The target is a DUF4142 domain-containing protein from Mucilaginibacter, and the sequence used here may represent a single domain of it. Its binding site is a largely helical surface with adjoining loops, against which a 63-residue minibinder lays two helices.

Target sequence: MKLLTRIALLSCLIFSVYACNDQRKAKNYNEKTQVDDQALPFLQKGIQSGNAEVKLSELALKNSQNVEIKQFAQMMINDHTQNGKELTDLASKRKVNIPDGIDTEHNRILTSLTTKTGADFDKEYMQVMVHDHEKAIGLFETVTDNTDKKINDLADKTLPKLREHLKEANAICAKLK

Starting binder: PPLTDQELFRRFEALMDELSDRRWQGLDSADDQAINAAIRAQIESIEAEMRARRRARRARRRR

The predicted pose of the binder on its target:
């Protein structure tokens, strides 16, 4: 009787340890997201920013007559569409809410640029591209040491491309002034 | 106390957005250019601090 009672108490202790581990997994699984405080805005703002840059660059293909700007805009569409797919895949696998469309600030910019042509369009578009890439580089740098390896790997892979985009945008901007 | 990484990044974003808003308002006089340059210098200082903190964390991980 006493030996069976001691075995039962030890079994309860072992079960309690397993229950704690199961609670931890269930809590993490039932959390609204599976990312930390840096990764959450990185994914959401990265997707939203990339959507905006694609939309603005589609407008540049339509409204600009500058060959160099149209080539830049096509590169923006290609690279940010691919990056957007990669960010969206990470976000959905981590239960991060995927933003629809573009933010209010970029909607205002898009509306303003839609009515512009010629040099006014070209200057404004390229200034927005410089600004947006400076913000994007800052955003992606926040997660280069993130504990989520797939998030930090994507940031490390993307940053050289963003820096090249910024360099090209600045070079084009300098010619317009 | 020193700003957290999150607070530094939010300040970076706020200063970037201020530059954007000033551009949309057409604030490009000589005085405005000086203000914009001062804002840009603050942004660069914050970026340098954030990079320095990440370098320090990476160095600690390699030790």
């Amino acid at each position: 009787m006493k030996l069976l009672t001691r075995i039962a108490l030890l079994s309860c202790l072992i079960f309690s340890v397993y229950a704690c581990n199961d609670q931890r997994k269930a809590k993490n699984y039932n959390e609204k997201t599976q990312v930390d405080d840096q990764a959450l805005p990185f994914l959401q703002k990265g997707i939203q920013s990339g959507n905006a840059e694609v939309k603005l660059s589609e407008l540049a293909l339509k409204n600009s007559q500058n060959v160099e700007i149209k080539q830049f805009a096509q590169m923006m569409i290609n690279d940010h569409t691919q990056n957007g797919k990669e960010l969206t895949d990470l976000a959905s696998k981590r239960k991060v809410n995927i933003p629809d469309g573009i933010d209010t600030e970029h909607n205002r910019i898009l509306t303003s640029l839609t009515t512009k042509t010629g040099a006014d369009f070209d200057k404004e578009y390229m200034q927005v591209m410089v600004h947006d890439h400076e913000k994007a580089i800052g955003l992606f740098e926040t997660v280069t040491d993130n504990t989520d390896k797939k998030i930090n790997d994507l940031a490390d892979k993307t940053l050289p491309k963003l820096r090249e985009h910024l360099k090209e945008a600045n070079a084009i901007c300098a010619k317009l002034k | 106390p020193p700003l957290t990484d999150q607070e530094l990044f939010r300040r970076f974003e706020a200063l970037m957005d201020e530059l954007s808003d000033r551009r949309w308002q057409g604030l490009d006089s000589a005085d405005d250019q000086a203000i914009n340059a001062a804002i840009r210098a603050q942004i660069e200082s914050i970026e340098a601090e954030m990079r320095a903190r990440r370098r320090a964390r990476r160095a600690r991980r390699r030790r």

In the binder's first helix, Phe9, Phe12, Met16 and Trp24 cover a strip of the target running from Leu139 and Thr142, past Lys135 and His131, to Ile109 and Ser112. The second helix presents arginines to the target's acidic Glu134, Glu141 and Asp145.

Each design is made from, and compared with, the best one so far, called the template. All structures, and all gains, losses and ties, are estimated by computation rather than measured.

The first replacement is E13M, and predicted affinity increases. The binder's Glu13 forms a salt bridge with target Lys45, whereas methionine rests against both Lys45 and Lys135. Lysine has a long hydrocarbon stem beneath its charge, and covering these stems may be worth more than the ion pair. This design becomes the template.

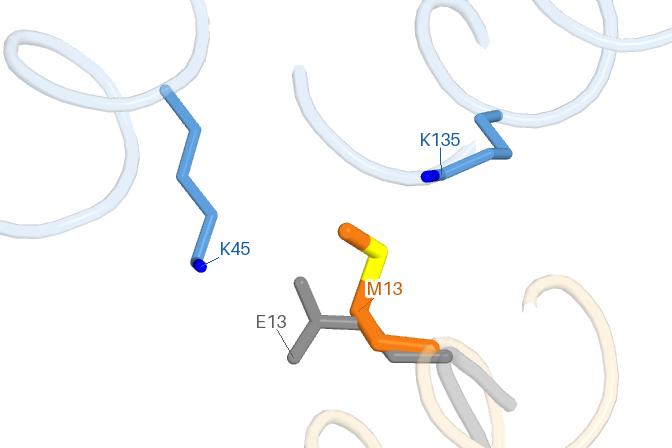
E13M beside target Lys45 and Lys135, with the old side chain in gray, the new one in orange and target residues in blue. Throughout, dashed lines are the polar contacts of just the one model drawn; the text follows the consensus of the predictions, so the two can differ.

With S20K, also in the first helix, the design ranks far worse. Serine hydrogen-bonds to target Glu105 and lies against His131. Lysine keeps the His131 contact and makes a salt bridge to Glu105, but it also brings its positive charge near target Arg108. That repulsion plausibly outweighs the new attraction, and Ser20 stays.

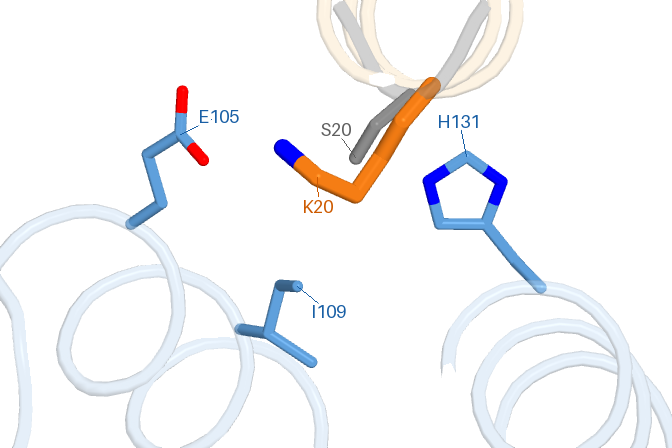
S20K with target Glu105, Ile109 and His131.

The replacement A34E, in the second helix, leaves predicted affinity about the same. Neither alanine nor glutamate makes lasting contact with the target, so the added charge has no evident partner there. The template keeps alanine.

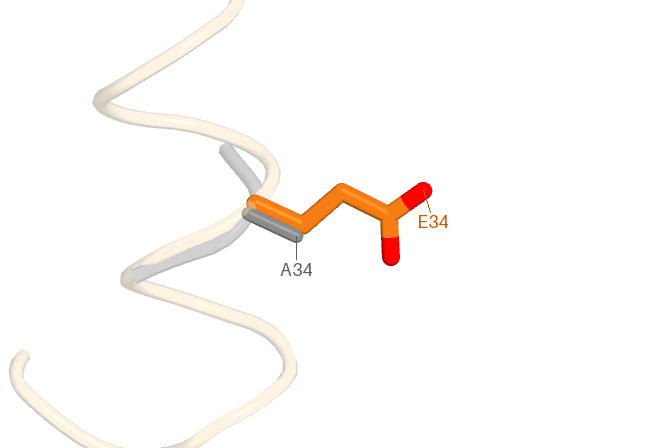
A34E, with no target residue near enough to be shown.

Combining R40K and R54M causes a large decrease in predicted affinity. In the template's second helix, Arg40 pairs with target Glu134, while Arg54 engages both the charge and the backbone of target Glu141 and leans on Asp145. Lysine shortens the reach of the former, and methionine removes the charge of the latter. The variant cannot be placed reliably on the target, and the effects of the two replacements cannot be separated.

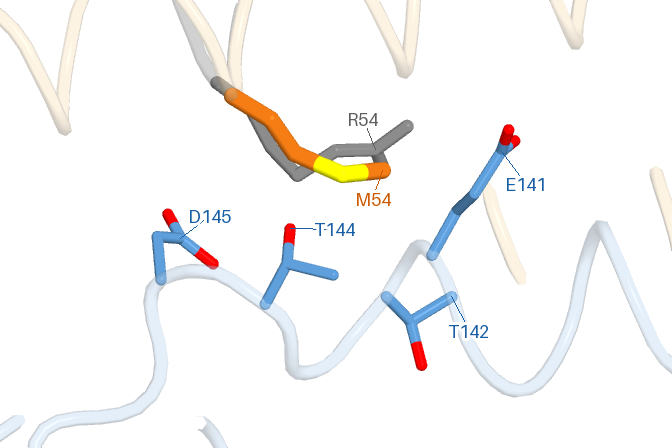
R54M with target Glu141, Thr142, Thr144 and Asp145.

Next comes M16S, which ranks far worse. Met16 sits midway along the first helix, nestled among target His131, Glu134 and Lys135, with a backbone hydrogen bond to His131. No dependable binding arrangement emerges for the variant, probably because serine is too small and polar to fill that space.

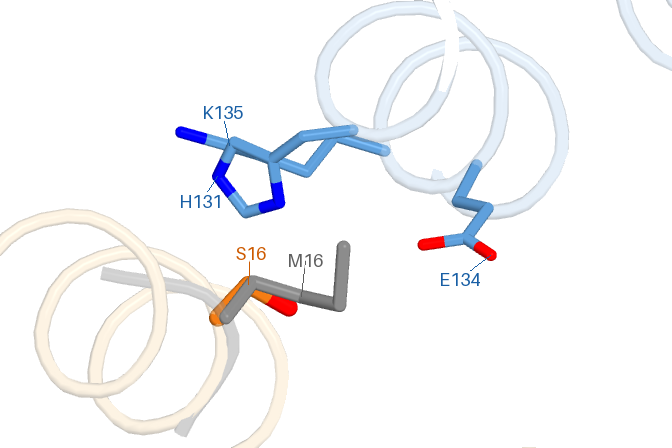
M16S among target His131, Glu134 and Lys135.

When F12I and R61K are made together, predicted affinity falls sharply. The binder's Phe12 lies over target Lys135 and Gly138, where the absence of a glycine side chain leaves room for a flat ring. Arg61, near the binder's end, hydrogen-bonds to the backbone of target Asp145. Either interaction could suffer, but the variant's position is too uncertain to tell which.

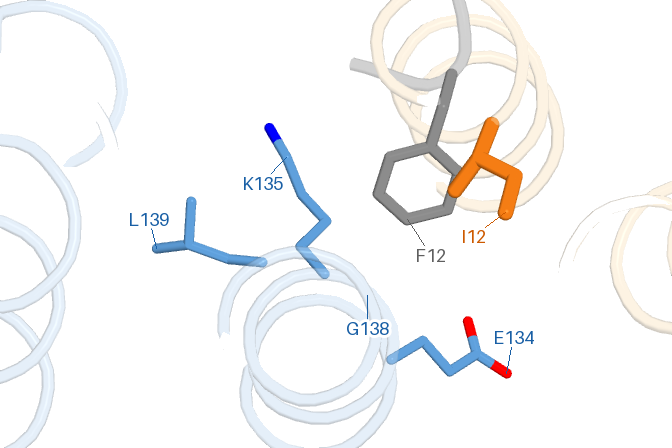
F12I with target Glu134, Lys135, Gly138 and Leu139.

The design carrying Q6K and R40H ranks far worse. The binder's Gln6 only grazes target Asp37, while Arg40 supplies the salt bridge to target Glu134. Histidine, shorter and mostly uncharged, would be a poor substitute in that pair. However, the modelled complex is unreliable, and the lysine at position 6 may share responsibility.

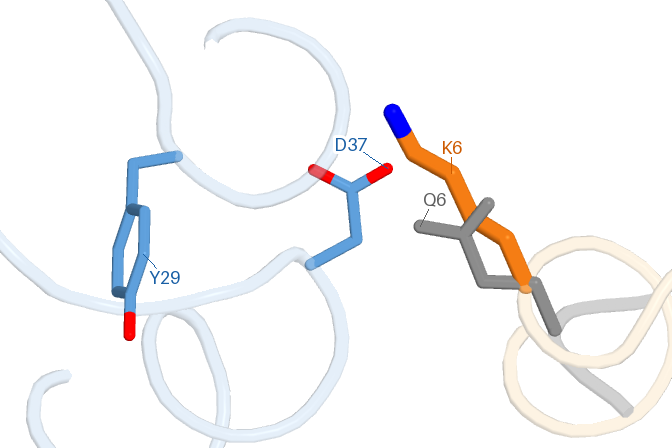
Q6K near target Tyr29 and Asp37.

R58L, toward the end of the second helix, greatly decreases predicted affinity. Arginine brushes the target loop at Thr144 and Asp145, and leucine retains only a faint contact with Asp145. Elsewhere, the binder's Glu47 is no longer close to the like charge of target Glu141. These changes do not explain so large a loss, although longer-range attraction between arginine and the acidic loop may matter.

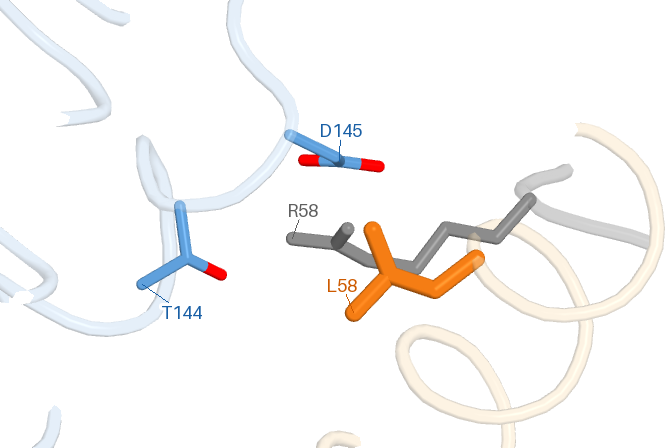
R58L beside target Thr144 and Asp145.

With R11L, the design ranks about level with the template. Although position 11 neighbors the binder's Phe12, neither arginine nor leucine there engages the target consistently. The replacement is not carried forward.

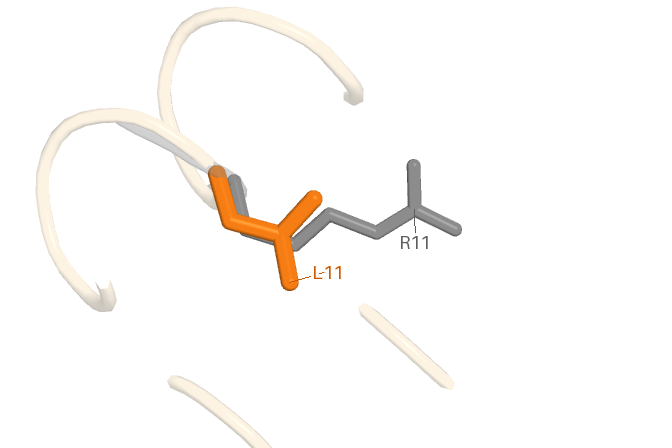
R11L, with no target residue within drawing distance.

Pairing F12I with W24K produces a steep decrease in predicted affinity. Isoleucine loses the phenylalanine's hold on target Lys135 and Gly138. Tryptophan covers target Arg108 and Ser112, whereas lysine merely skims Glu105 and Gln127. The binder shifts: its Asp17 gains a hydrogen bond to target His131, but Met16 leaves that histidine and Met13 leaves target Lys45. Removing both rings appears to unseat the first helix, though the share of each is unknown.

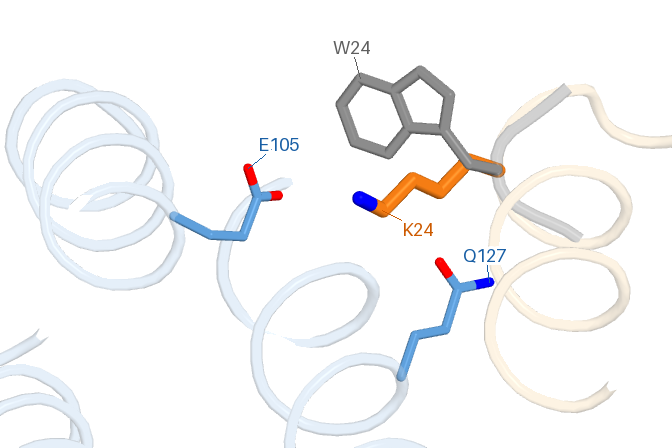
W24K near target Glu105 and Gln127, with the old binder superimposed on the new pose.

The single replacement R51N ranks far worse. In the template, Arg51 of the second helix forms a salt bridge with target Glu141. Asparagine is short and neutral and cannot reproduce that pairing, which may be why the variant has no well-defined position on the target.

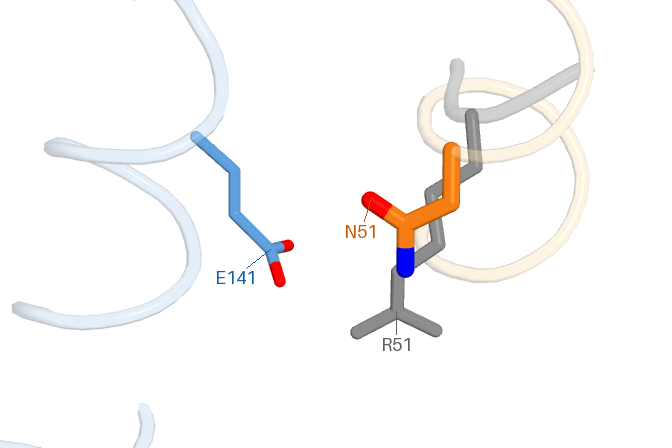
R51N beside target Glu141.

Under R58E, predicted affinity decreases greatly. The arginine's light contacts with target Thr144 and Asp145 give way to a complex too uncertain to interpret. Glutamate would be expected to repel Asp145. Taken with the leucine result, this suggests that positive charge at position 58 is useful even without close packing.

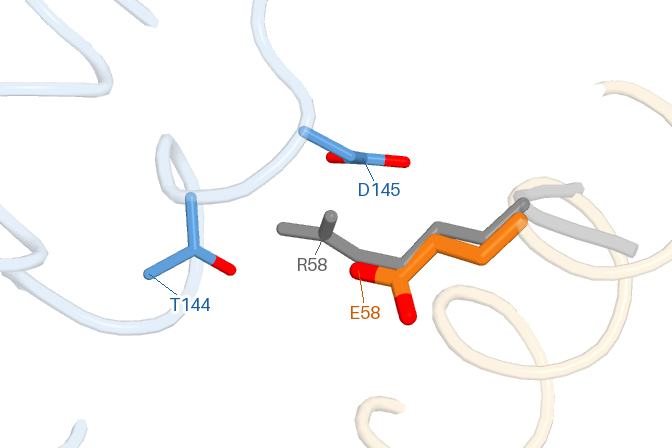
R58E near target Thr144 and Asp145, with the variant superimposed on the earlier design's pose.

R23H together with R58L ranks far worse. The binder's Arg23 rests on target Gln127, while histidine instead hydrogen-bonds to Glu124. Leu58 makes no persistent contact, and although Trp24 gains target Ile109, it loses Arg108, and Met13 loses target Lys45. Because R58L alone already causes a large decrease, this design says little about the histidine.

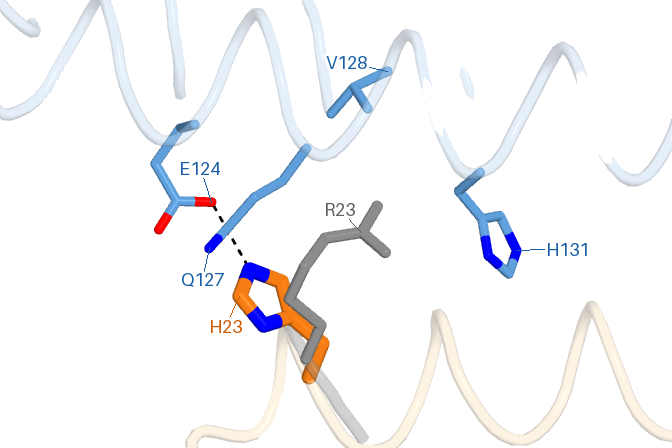
R23H with target Glu124, Gln127, Val128 and His131.

The charge reversal E47R increases predicted affinity. Glu47, in the second helix, sits near the similarly charged target Glu141, and arginine turns that likely repulsion into a salt bridge. The binder's Arg51 and Arg54 give up their own bridges to Glu141, so the benefit may lie more in removing the mismatch than in adding an ion pair. The template now carries E13M and E47R.

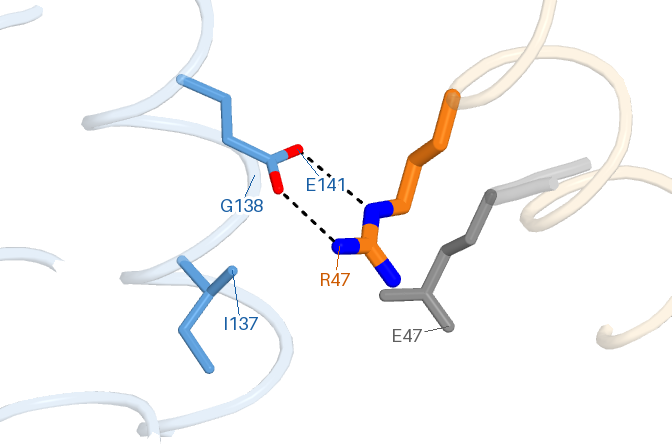
E47R with target Ile137, Gly138 and Glu141.

On this template, R57K ranks far worse. Both arginine and lysine form a salt bridge with target Asp145. Nearby binder residues rearrange: Arg54 leaves Asp145 and regains its bridge to Glu141, Arg58 pairs with target Asp156, and Arg61 settles against Asp145. These contacts offer no clear reason for the size of the decrease.

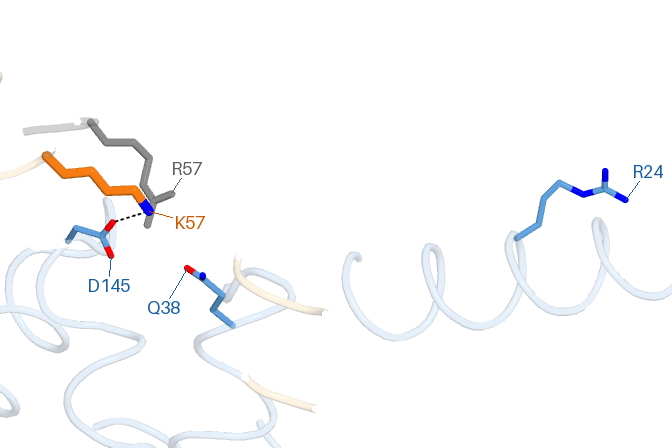
R57K with target Arg24, Gln38 and Asp145.

With M16E, predicted affinity drops steeply. Glutamate still lies against target Lys135, but it loses methionine's interactions with His131 and puts a negative charge beside Glu134. New contacts elsewhere, from binder Asp5 to target Gln38 and from binder Trp24 to target Glu124, evidently do not compensate. As with serine, a polar side chain seems ill suited to this spot.

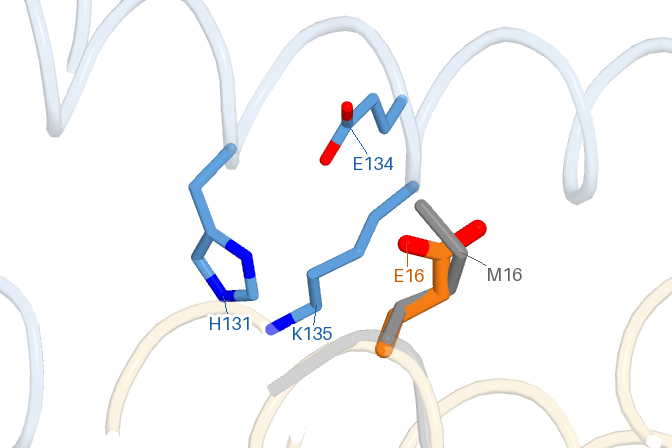
M16E among target His131, Glu134 and Lys135, with the old binder overlaid on the new pose.

S20E makes little difference to predicted affinity. Glutamate keeps the contact with target His131 but lacks serine's hydrogen bond to Glu105. The binder shifts, bringing its Phe9 against target Lys45 and letting its Arg23 form a salt bridge with target Glu124 and a hydrogen bond with Gln127. Gains and losses appear to cancel, which suggests that size alone does not explain the earlier lysine result. The template retains serine.

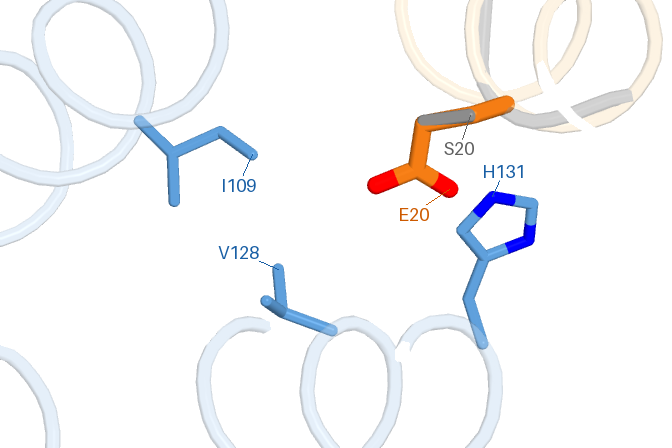
S20E with target Ile109, Val128 and His131, with the old binder overlaid on the new pose.

The design with M16I ranks worse. Isoleucine preserves contact with target Glu134 and Lys135 but loses both the packing and the backbone hydrogen bond at His131. As the binder moves, its Asp17 picks up His131, while Phe12 loses target Lys135 and Ser20 its bond to target Glu105. The decrease is milder than with serine or glutamate, so nonpolar character probably helps, but methionine's long, unbranched shape seems to matter too.

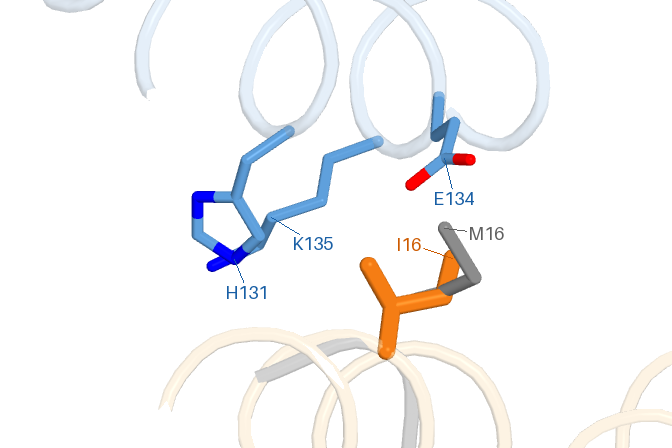
M16I among target His131, Glu134 and Lys135, with the old binder superimposed on the new pose.

Introducing D21E and M50Q together increases predicted affinity. At binder position 21, aspartate and glutamate both form a salt bridge with target Arg108. At position 50, methionine and glutamine both just reach target Thr142. The longer acid might pair more comfortably, and glutamine might suit a partly exposed position, but the unchanged contacts neither explain the gain nor assign it to one replacement. Both are kept.

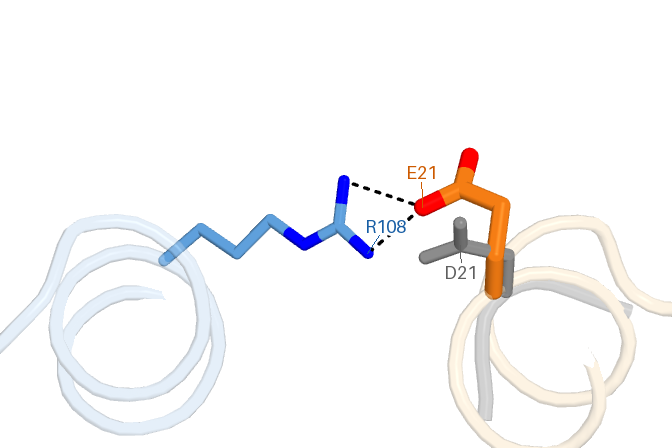
D21E beside target Arg108.

The best design overall thus carries E13M, D21E, E47R and M50Q. It ranks far better than the starting binder, and its interface is modelled with confidence.

Final binder: PPLTDQELFRRFMALMDELSERRWQGLDSADDQAINAAIRAQIESIRAEQRARRRARRARRRR

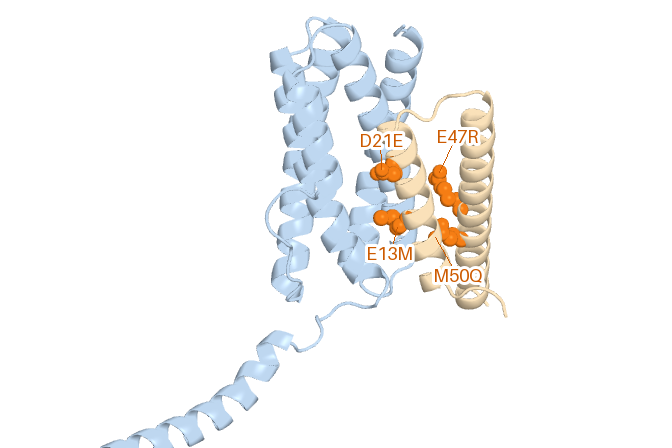
The final complex, with the target in pale blue, the binder in pale orange and side chains that differ from the start as orange spheres.

Against this target, the predictions favor a first helix with large, mostly nonpolar side chains along its binding face. The binder's Phe9 covers target Pro41, Leu139 and Thr142, Phe12 lies over Lys135 and Gly138, and Trp24 meets Arg108, Ile109 and Ser112, although none of these rings is tested alone. The evidence is more direct for the methionines: Met13 is preferred to glutamate against target Lys45 and Lys135, and Met16 to small, acidic or branched alternatives beside target His131. The polar positions on this helix are served by serine at 20, facing target Glu105, and by acids at 17 and 21, facing target Lys135 and Arg108.

On the second helix, the predictions favor arginines along the target's acidic edge: position 40 for Glu134, positions 47 and 54 for Glu141, and positions 57 and 58 for the loop at Thr144 and Asp145. Arg51 is also best retained, whereas positions 11 and 34, away from the interface, tolerate the replacements tried. The changes to avoid are an acid at 47, a lysine at 20, the loss of both rings at 12 and 24, and the removal of positive charge at 58. Even keeping the charge is no guarantee, since at position 57 predicted affinity is much higher with arginine than with lysine.